The target is a DUF2190 domain-containing protein from Corynebacterium, or possibly one domain of it.

Target sequence: MSYQNRTYDRFAPADDMTVHAAAAVKGRHFVTFTGEETNGHAQVVPATAGAYPAGVAAYDAAKDNLVGLKRGNRVITVATAEKLAAGTTVEVGTDGIAIAHSTGVAVGTVYAAGDVEGTVLVALNV

Starting minibinder: GYYYYSLQHPEYAVQELLGLEYDEADKLGHEFLNYLLKKGYKVTPEQSFYENIDEFEEFYEEYKREQ

This is the structural model for those sequences.
Amino acid sequence: MSYQNRTYDRFAPADDMTVHAAAAVKGRHFVTFTGEETNGHAQVVPATAGAYPAGVAAYDAAKDNLVGLKRGNRVITVATAEKLAAGTTVEVGTDGIAIAHSTGVAVGTVYAAGDVEGTVLVALNV
Amino acid sequence: GYYYYSLQHPEYAVQELLGLEYDEADKLGHEFLNYLLKKGYKVTPEQSFYENIDEFEEFYEEYKREQ
């Protein structure tokens, strides 16, 4: 008996991933996968504006530190430079912040203003 | 299981050991992983947190002194 085209998990399912910061990253900011691993951990760098990100870094990490990566179906705090109304669709902006969706890849929807000034709560679709 | 307490998500073991809120456990768990890296240990997602429990105890004593 066989299953054709079987899909396998690279990592056991979990709420978050641990990733390697290939460059310094900031918490509450989007990051992107480089496509490489270090010691089995996926590498991330600060996200490219408009692109589909890996997720959001859980806190600040210096280059070569490991850091938590928040992704998947959740509502989390993301940095922003603008007041975004609840229900606004967002994309990755410059420096990995949330901005109103226009020409980039949509990555989530604003749930509410964040607890911290300069942030919003985003329901992620990443 | 063994996967549940892996170094791919150290926060689960930290939550079990210390009863911390999820995001606090996530931060502390990764501080511990980076402590291991600084000490020259190999850190991979396949390792068990609890295989490193003696190192965590040492890390946590140092962590508490810095608070």

All structures and binding outcomes here come from computation, not measurement.

Binder loop residue Q8 rests against target F11, M17 and T18 and forms backbone hydrogen bonds with T18. What does Q8N do to predicted affinity?

Result: It raises it, and this mutant becomes the working design. N8 gives up packing on M17 and T18 but keeps the hydrogen bonds, while binder L7 gains a backbone hydrogen bond to target H41. The shorter amide may let the loop settle more snugly.

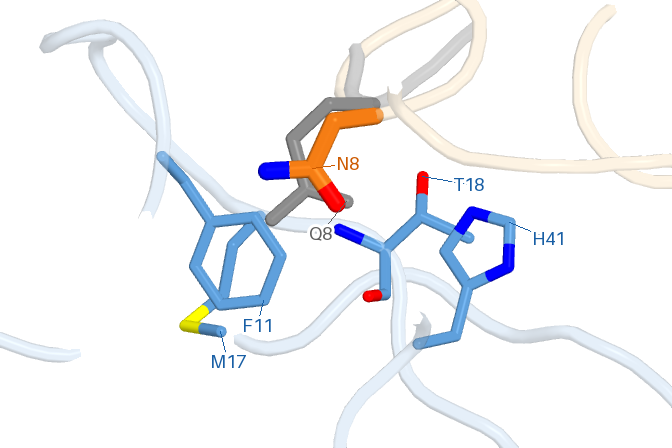
Q8N beside target F11, M17, T18 and H41, with the old side chain gray, the new one orange and target residues blue. Throughout, dashed lines are the polar contacts of just the one model drawn; the text counts only contacts that most of the models share.

Binder E11, in the first helix, lies near the like-charged target D16, and loop residue P45 touches target F11, G40 and H41. Is E11D/P45A predicted to bind more strongly or more weakly than the working design?

Result: Far more weakly, so it is dropped. No reliable bound arrangement emerges, and this mutant alone cannot show which edit is responsible.

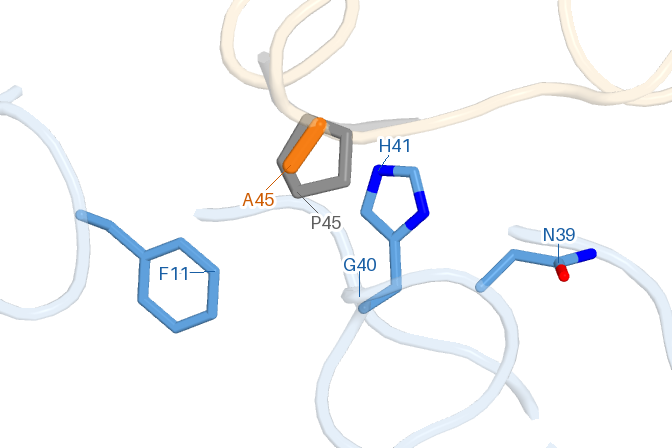
P45A, overlaid on the earlier pose, with target F11, N39, G40 and H41.

Binder D26, in the second helix, also sits near target D16. Does D26Q/P45A, which again replaces the proline against target F11, G40 and H41, help or hurt predicted binding?

Result: It helps, and both edits are kept. Q26 hydrogen-bonds to target D16 and K70, while A45 leaves F11 and pairs backbones with target N39. Removing a repulsive charge and freeing a backbone NH, which proline lacks, are both plausible gains, but their shares are unknown.

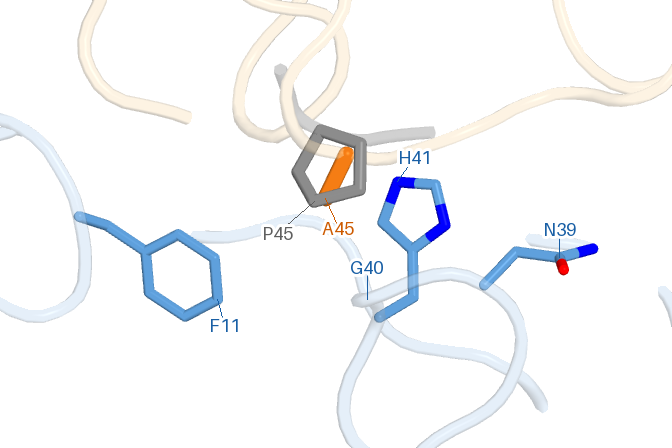
P45A with target F11, N39, G40 and H41.

Binder E11 still lies near target D16. What does E11D alone do to predicted affinity?

Result: It reduces it sharply, leaving no dependable pose, and is rejected. This edit could thus account for the E11D/P45A loss. Aspartate keeps the negative charge and suits helices less well than glutamate, so it may unsettle the helix without easing the repulsion.

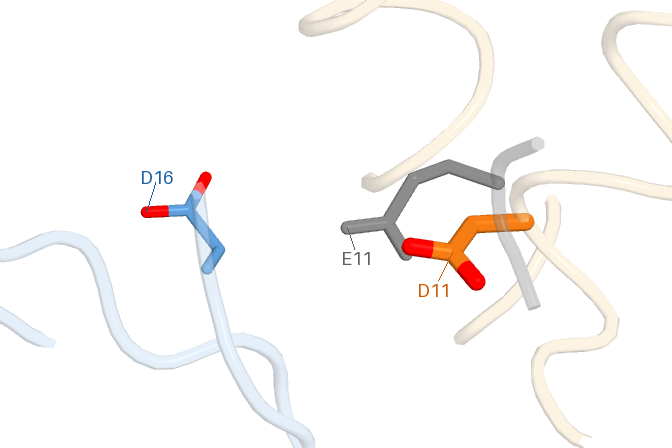
E11D, overlaid on the earlier pose, near target D16.

Binder loop residue Y41 has no consistent contact with the target. Is Y41K expected to be a stronger or a weaker binder?

Result: A stronger one, and it becomes the working design. K41 makes no lasting contact either, so the contacts do not explain the gain.

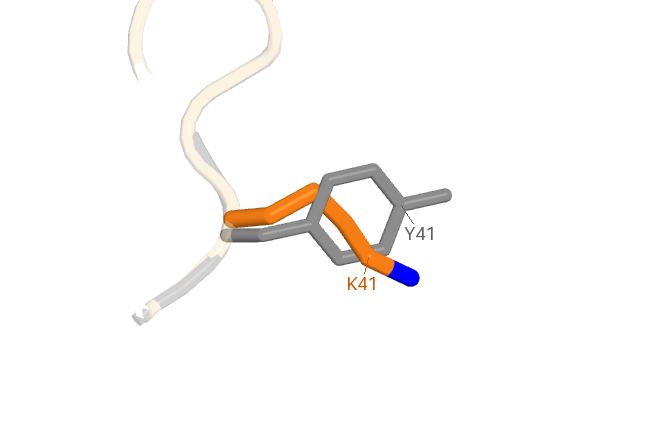
Y41K, with no target residue near enough to draw.

Binder Y12, in the first helix, touches target A14 and hydrogen-bonds to D15, while A45 sits against target N39, G40 and H41. Does Y12I/A45L hurt or help predicted binding?

Result: It hurts badly, and neither edit is kept. No convincing complex forms in the model. Isoleucine cannot make tyrosine's side-chain hydrogen bonds and leucine may crowd the target, but this pair cannot separate those effects.

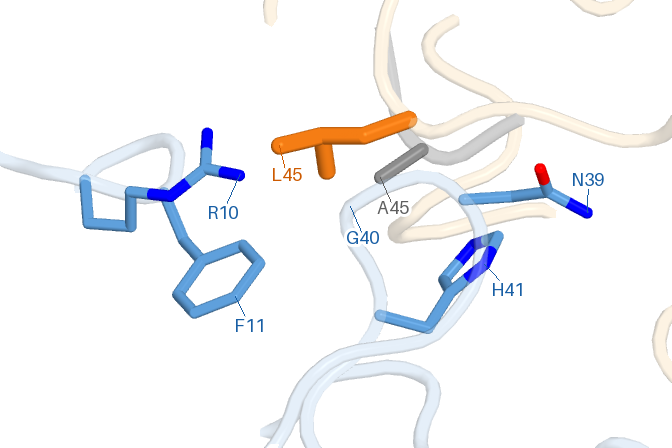
A45L with target R10, F11, N39, G40 and H41.

Binder N8 forms backbone hydrogen bonds with target T18. How does N8D change predicted affinity?

Result: It lowers it greatly, and N8 stays. D8 hydrogen-bonds to target H41 but loses the backbone-to-backbone pairing with T18. Binder L7 lets go of H41, and Y12 of target A14 and the D15 backbone. With size nearly unchanged, the new charge probably shifts the loop.

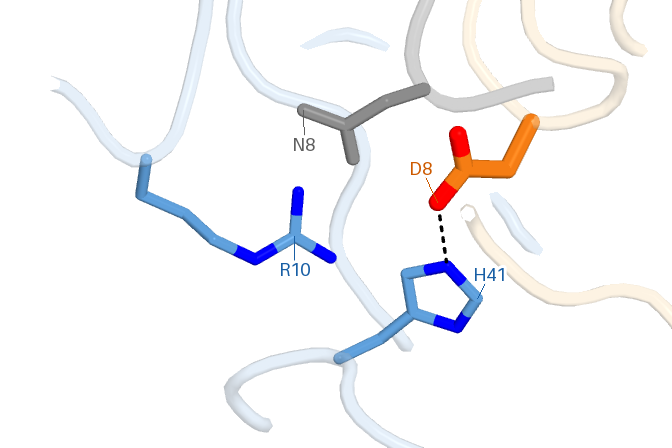
N8D near target R10 and H41, with the old binder overlaid on the new pose.

In the binder's second helix, Y22 hydrogen-bonds to target D16, while N34 touches target N65 and bonds to the L66 backbone. Which describes Y22H/N34Q in the prediction, stronger or weaker?

Result: Much weaker, so it is discarded. H22 only grazes target D16 and K70, and Q34 bonds to N65 instead of L66. Binder D23 and Q26 both lose hold of K70. Changed reach at either position could have displaced the helix.

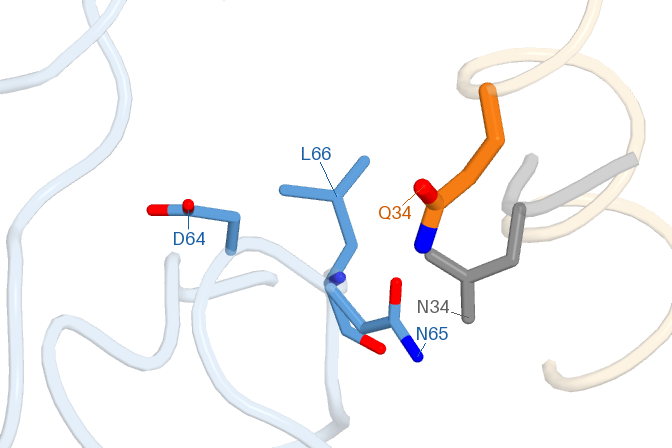
N34Q with target D64, N65 and L66.

Binder Y12 lies against target A14 and hydrogen-bonds to D15, including its backbone. Does Y12F help or hurt modelled binding?

Result: It hurts, and Y12 stays. F12 still meets A14 but loses the bonds to D15. Since only the hydroxyl is removed, those bonds probably add something the ring alone cannot.

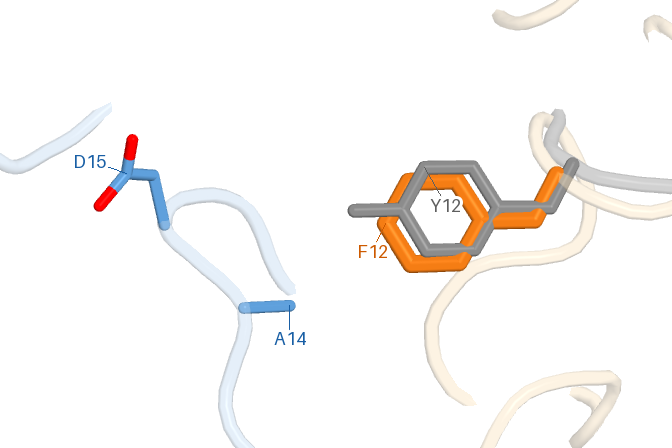
Y12F with target A14 and D15.

Binder H30, in the second helix, hydrogen-bonds to target T18 and Y59 and nestles against them, V67 and G68. What does H30T do to predicted affinity?

Result: It cuts it steeply, and is not adopted. T30 keeps Y59's hydrogen bond and the V67 contact but loses T18 and G68. Threonine seems too small to span this site as the histidine ring does.

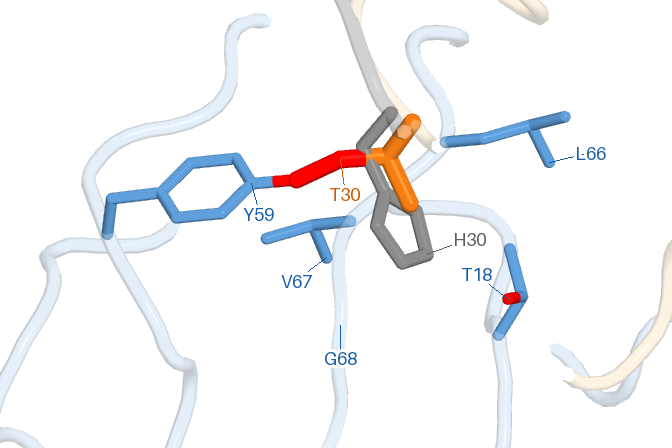
H30T with target T18, Y59, L66, V67 and G68.

Binder Y22 hydrogen-bonds to target D16. Is Y22Q predicted to be stronger or weaker than the working design?

Result: Weaker, so Y22 remains. Q22 bonds to target D15 instead. Together with histidine's faint contact earlier, this suggests that tyrosine's long, rigid side chain is better placed to reach D16.

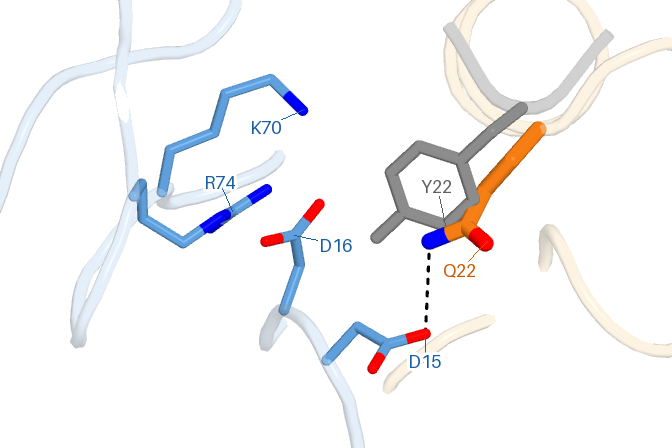
Y22Q with target D15, D16, K70 and R74.

Binder loop residue L7 has a backbone hydrogen bond to target H41. Does L7E hurt or help predicted binding?

Result: It hurts severely, and is set aside. E7 makes a backbone hydrogen bond to target T18, while binder N8 loses its backbone pairing there and Y12 slips from target A14 and the D15 backbone. As with N8D, an acid appears to rearrange this loop, though losing leucine's hydrophobic bulk may also matter.

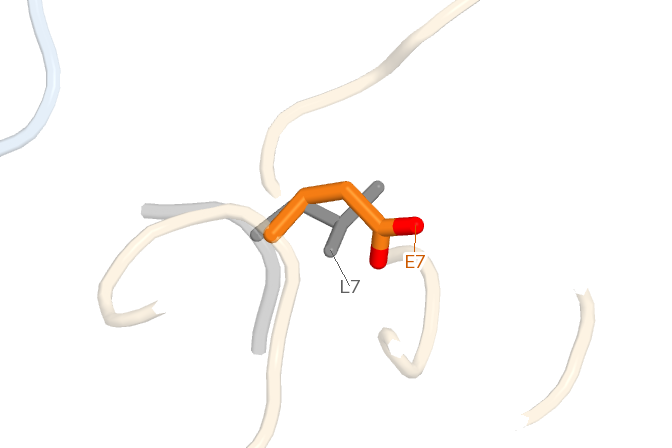
L7E, with no target residue close enough to show.

Binder N34 touches target N65 and hydrogen-bonds to the L66 backbone. What happens to predicted affinity with N34T?

Result: It falls a long way, and N34 is retained. T34 scarcely meets L66, and binder D23 and Q26 again lose target K70. Both shorter threonine and longer glutamine miss the L66 bond, so asparagine's reach probably helps position the helix.

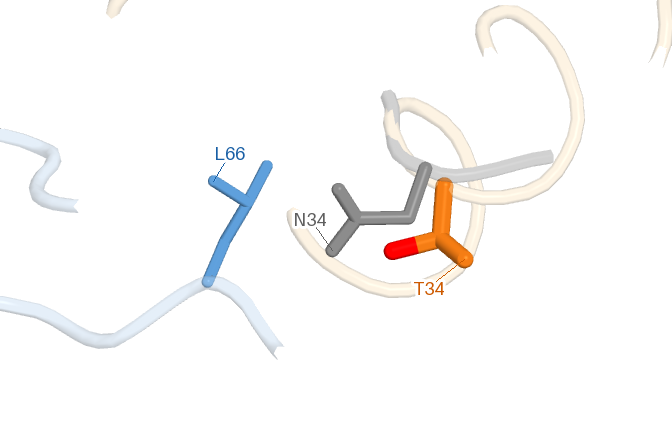
N34T near target L66, with the old binder overlaid on the new pose.

Binder N8 pairs backbones with target T18, and loop residue T44 rests on target N39. Does the model make N8Q/T44S a stronger or a weaker binder?

Result: A far weaker one, so both edits are dropped. Q8 keeps the T18 bonds and touches target F11 and M17, and S44 bonds to the N39 backbone, but binder Y12 loses a bond to target D15. The direction agrees with the Q8N result, although the contacts hardly explain so large a loss and T44S may contribute.

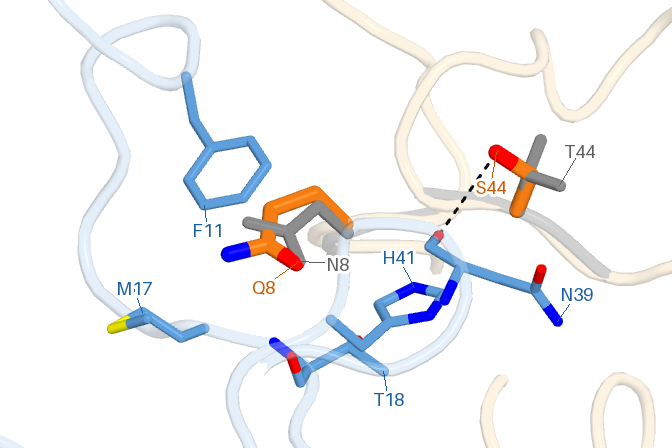
N8Q/T44S with target F11, M17, T18, N39 and H41.

Binder A45 pairs backbones with target N39 and fits against G40 and H41. Does A45Q help or hurt predicted binding?

Result: It hurts greatly, and A45 stays. Q45 trades those contacts for target F11 and the R10 backbone, while binder L7 loses target H41 and N8 its backbone pairing with T18. The longer side chain probably cannot fit where alanine sits.

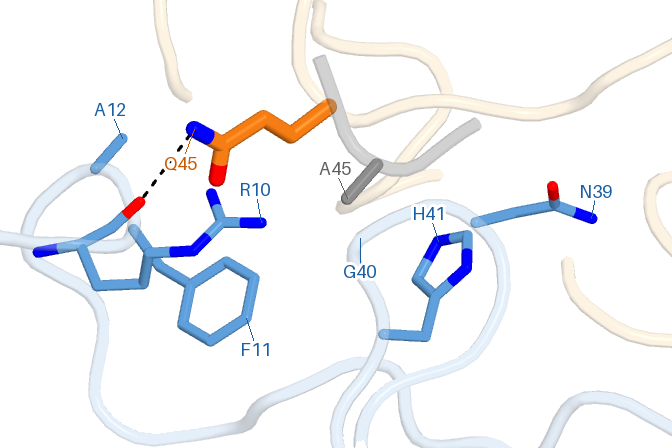
A45Q with target R10, F11, A12, N39, G40 and H41.

With binder A45 still against target N39, G40 and H41, what does A45L alone do to predicted affinity?

Result: It reduces it drastically, with no trustworthy pose, and is rejected. Leucine could therefore explain the Y12I/A45L loss by itself. Polar glutamine and nonpolar leucine both fare poorly where compact proline and alanine fit, which points to limited room.

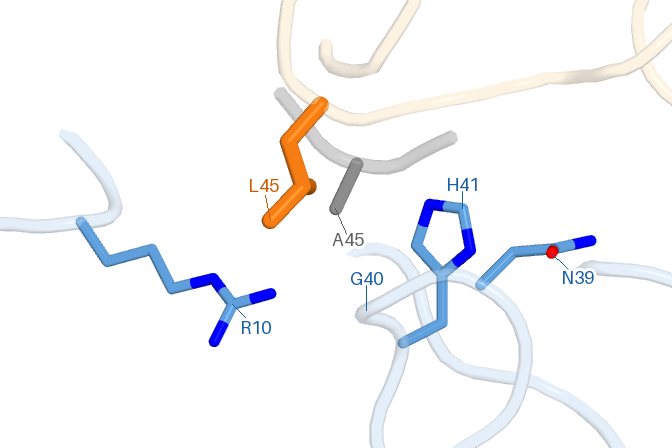
A45L with target R10, N39, G40 and H41.

The best design overall carries Q8N/D26Q/Y41K/P45A. It is predicted to bind far better than the starting design, and its interface is modelled with confidence.

Final sequence: GYYYYSLNHPEYAVQELLGLEYDEAQKLGHEFLNYLLKKGKKVTAEQSFYENIDEFEEFYEEYKREQ

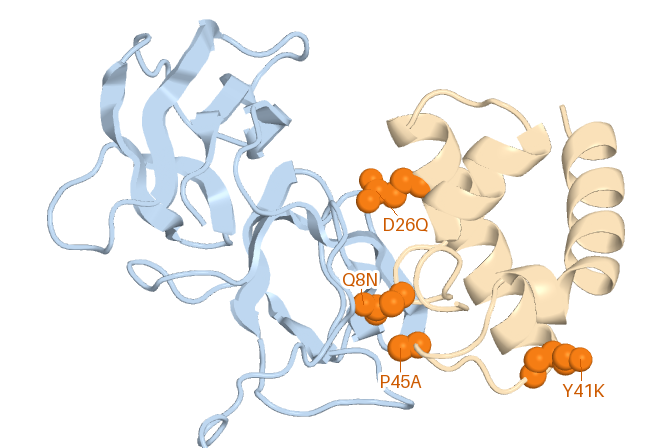
The final complex, with the target pale blue, the binder pale orange and the changed side chains as orange spheres.

Against this target, the predictions favor polar side chains of the right reach. Binder H30 spans target T18, Y59, V67 and G68, and N34 bonds to the L66 backbone, while binder L33, L37 and V43, all untested, supply hydrophobic cover for L66. Tyrosines at binder positions 12 and 22 serve target D15 and D16. Binder D23 forms a salt bridge with target K70, and neutral Q26 links K70 to D16, though its benefit is seen only alongside P45A.

In the binder's loops, the predictions favor backbone hydrogen bonding, with L7 to target H41, N8 to T18 and a small A45 to N39. Lysine is preferred to tyrosine at binder position 41 for reasons the contacts leave open. The binder edits to avoid are acids at 7 or 8, aspartate at 11, loss of the tyrosine at 12 or 22, threonine at 30 or 34, and bulk at 45.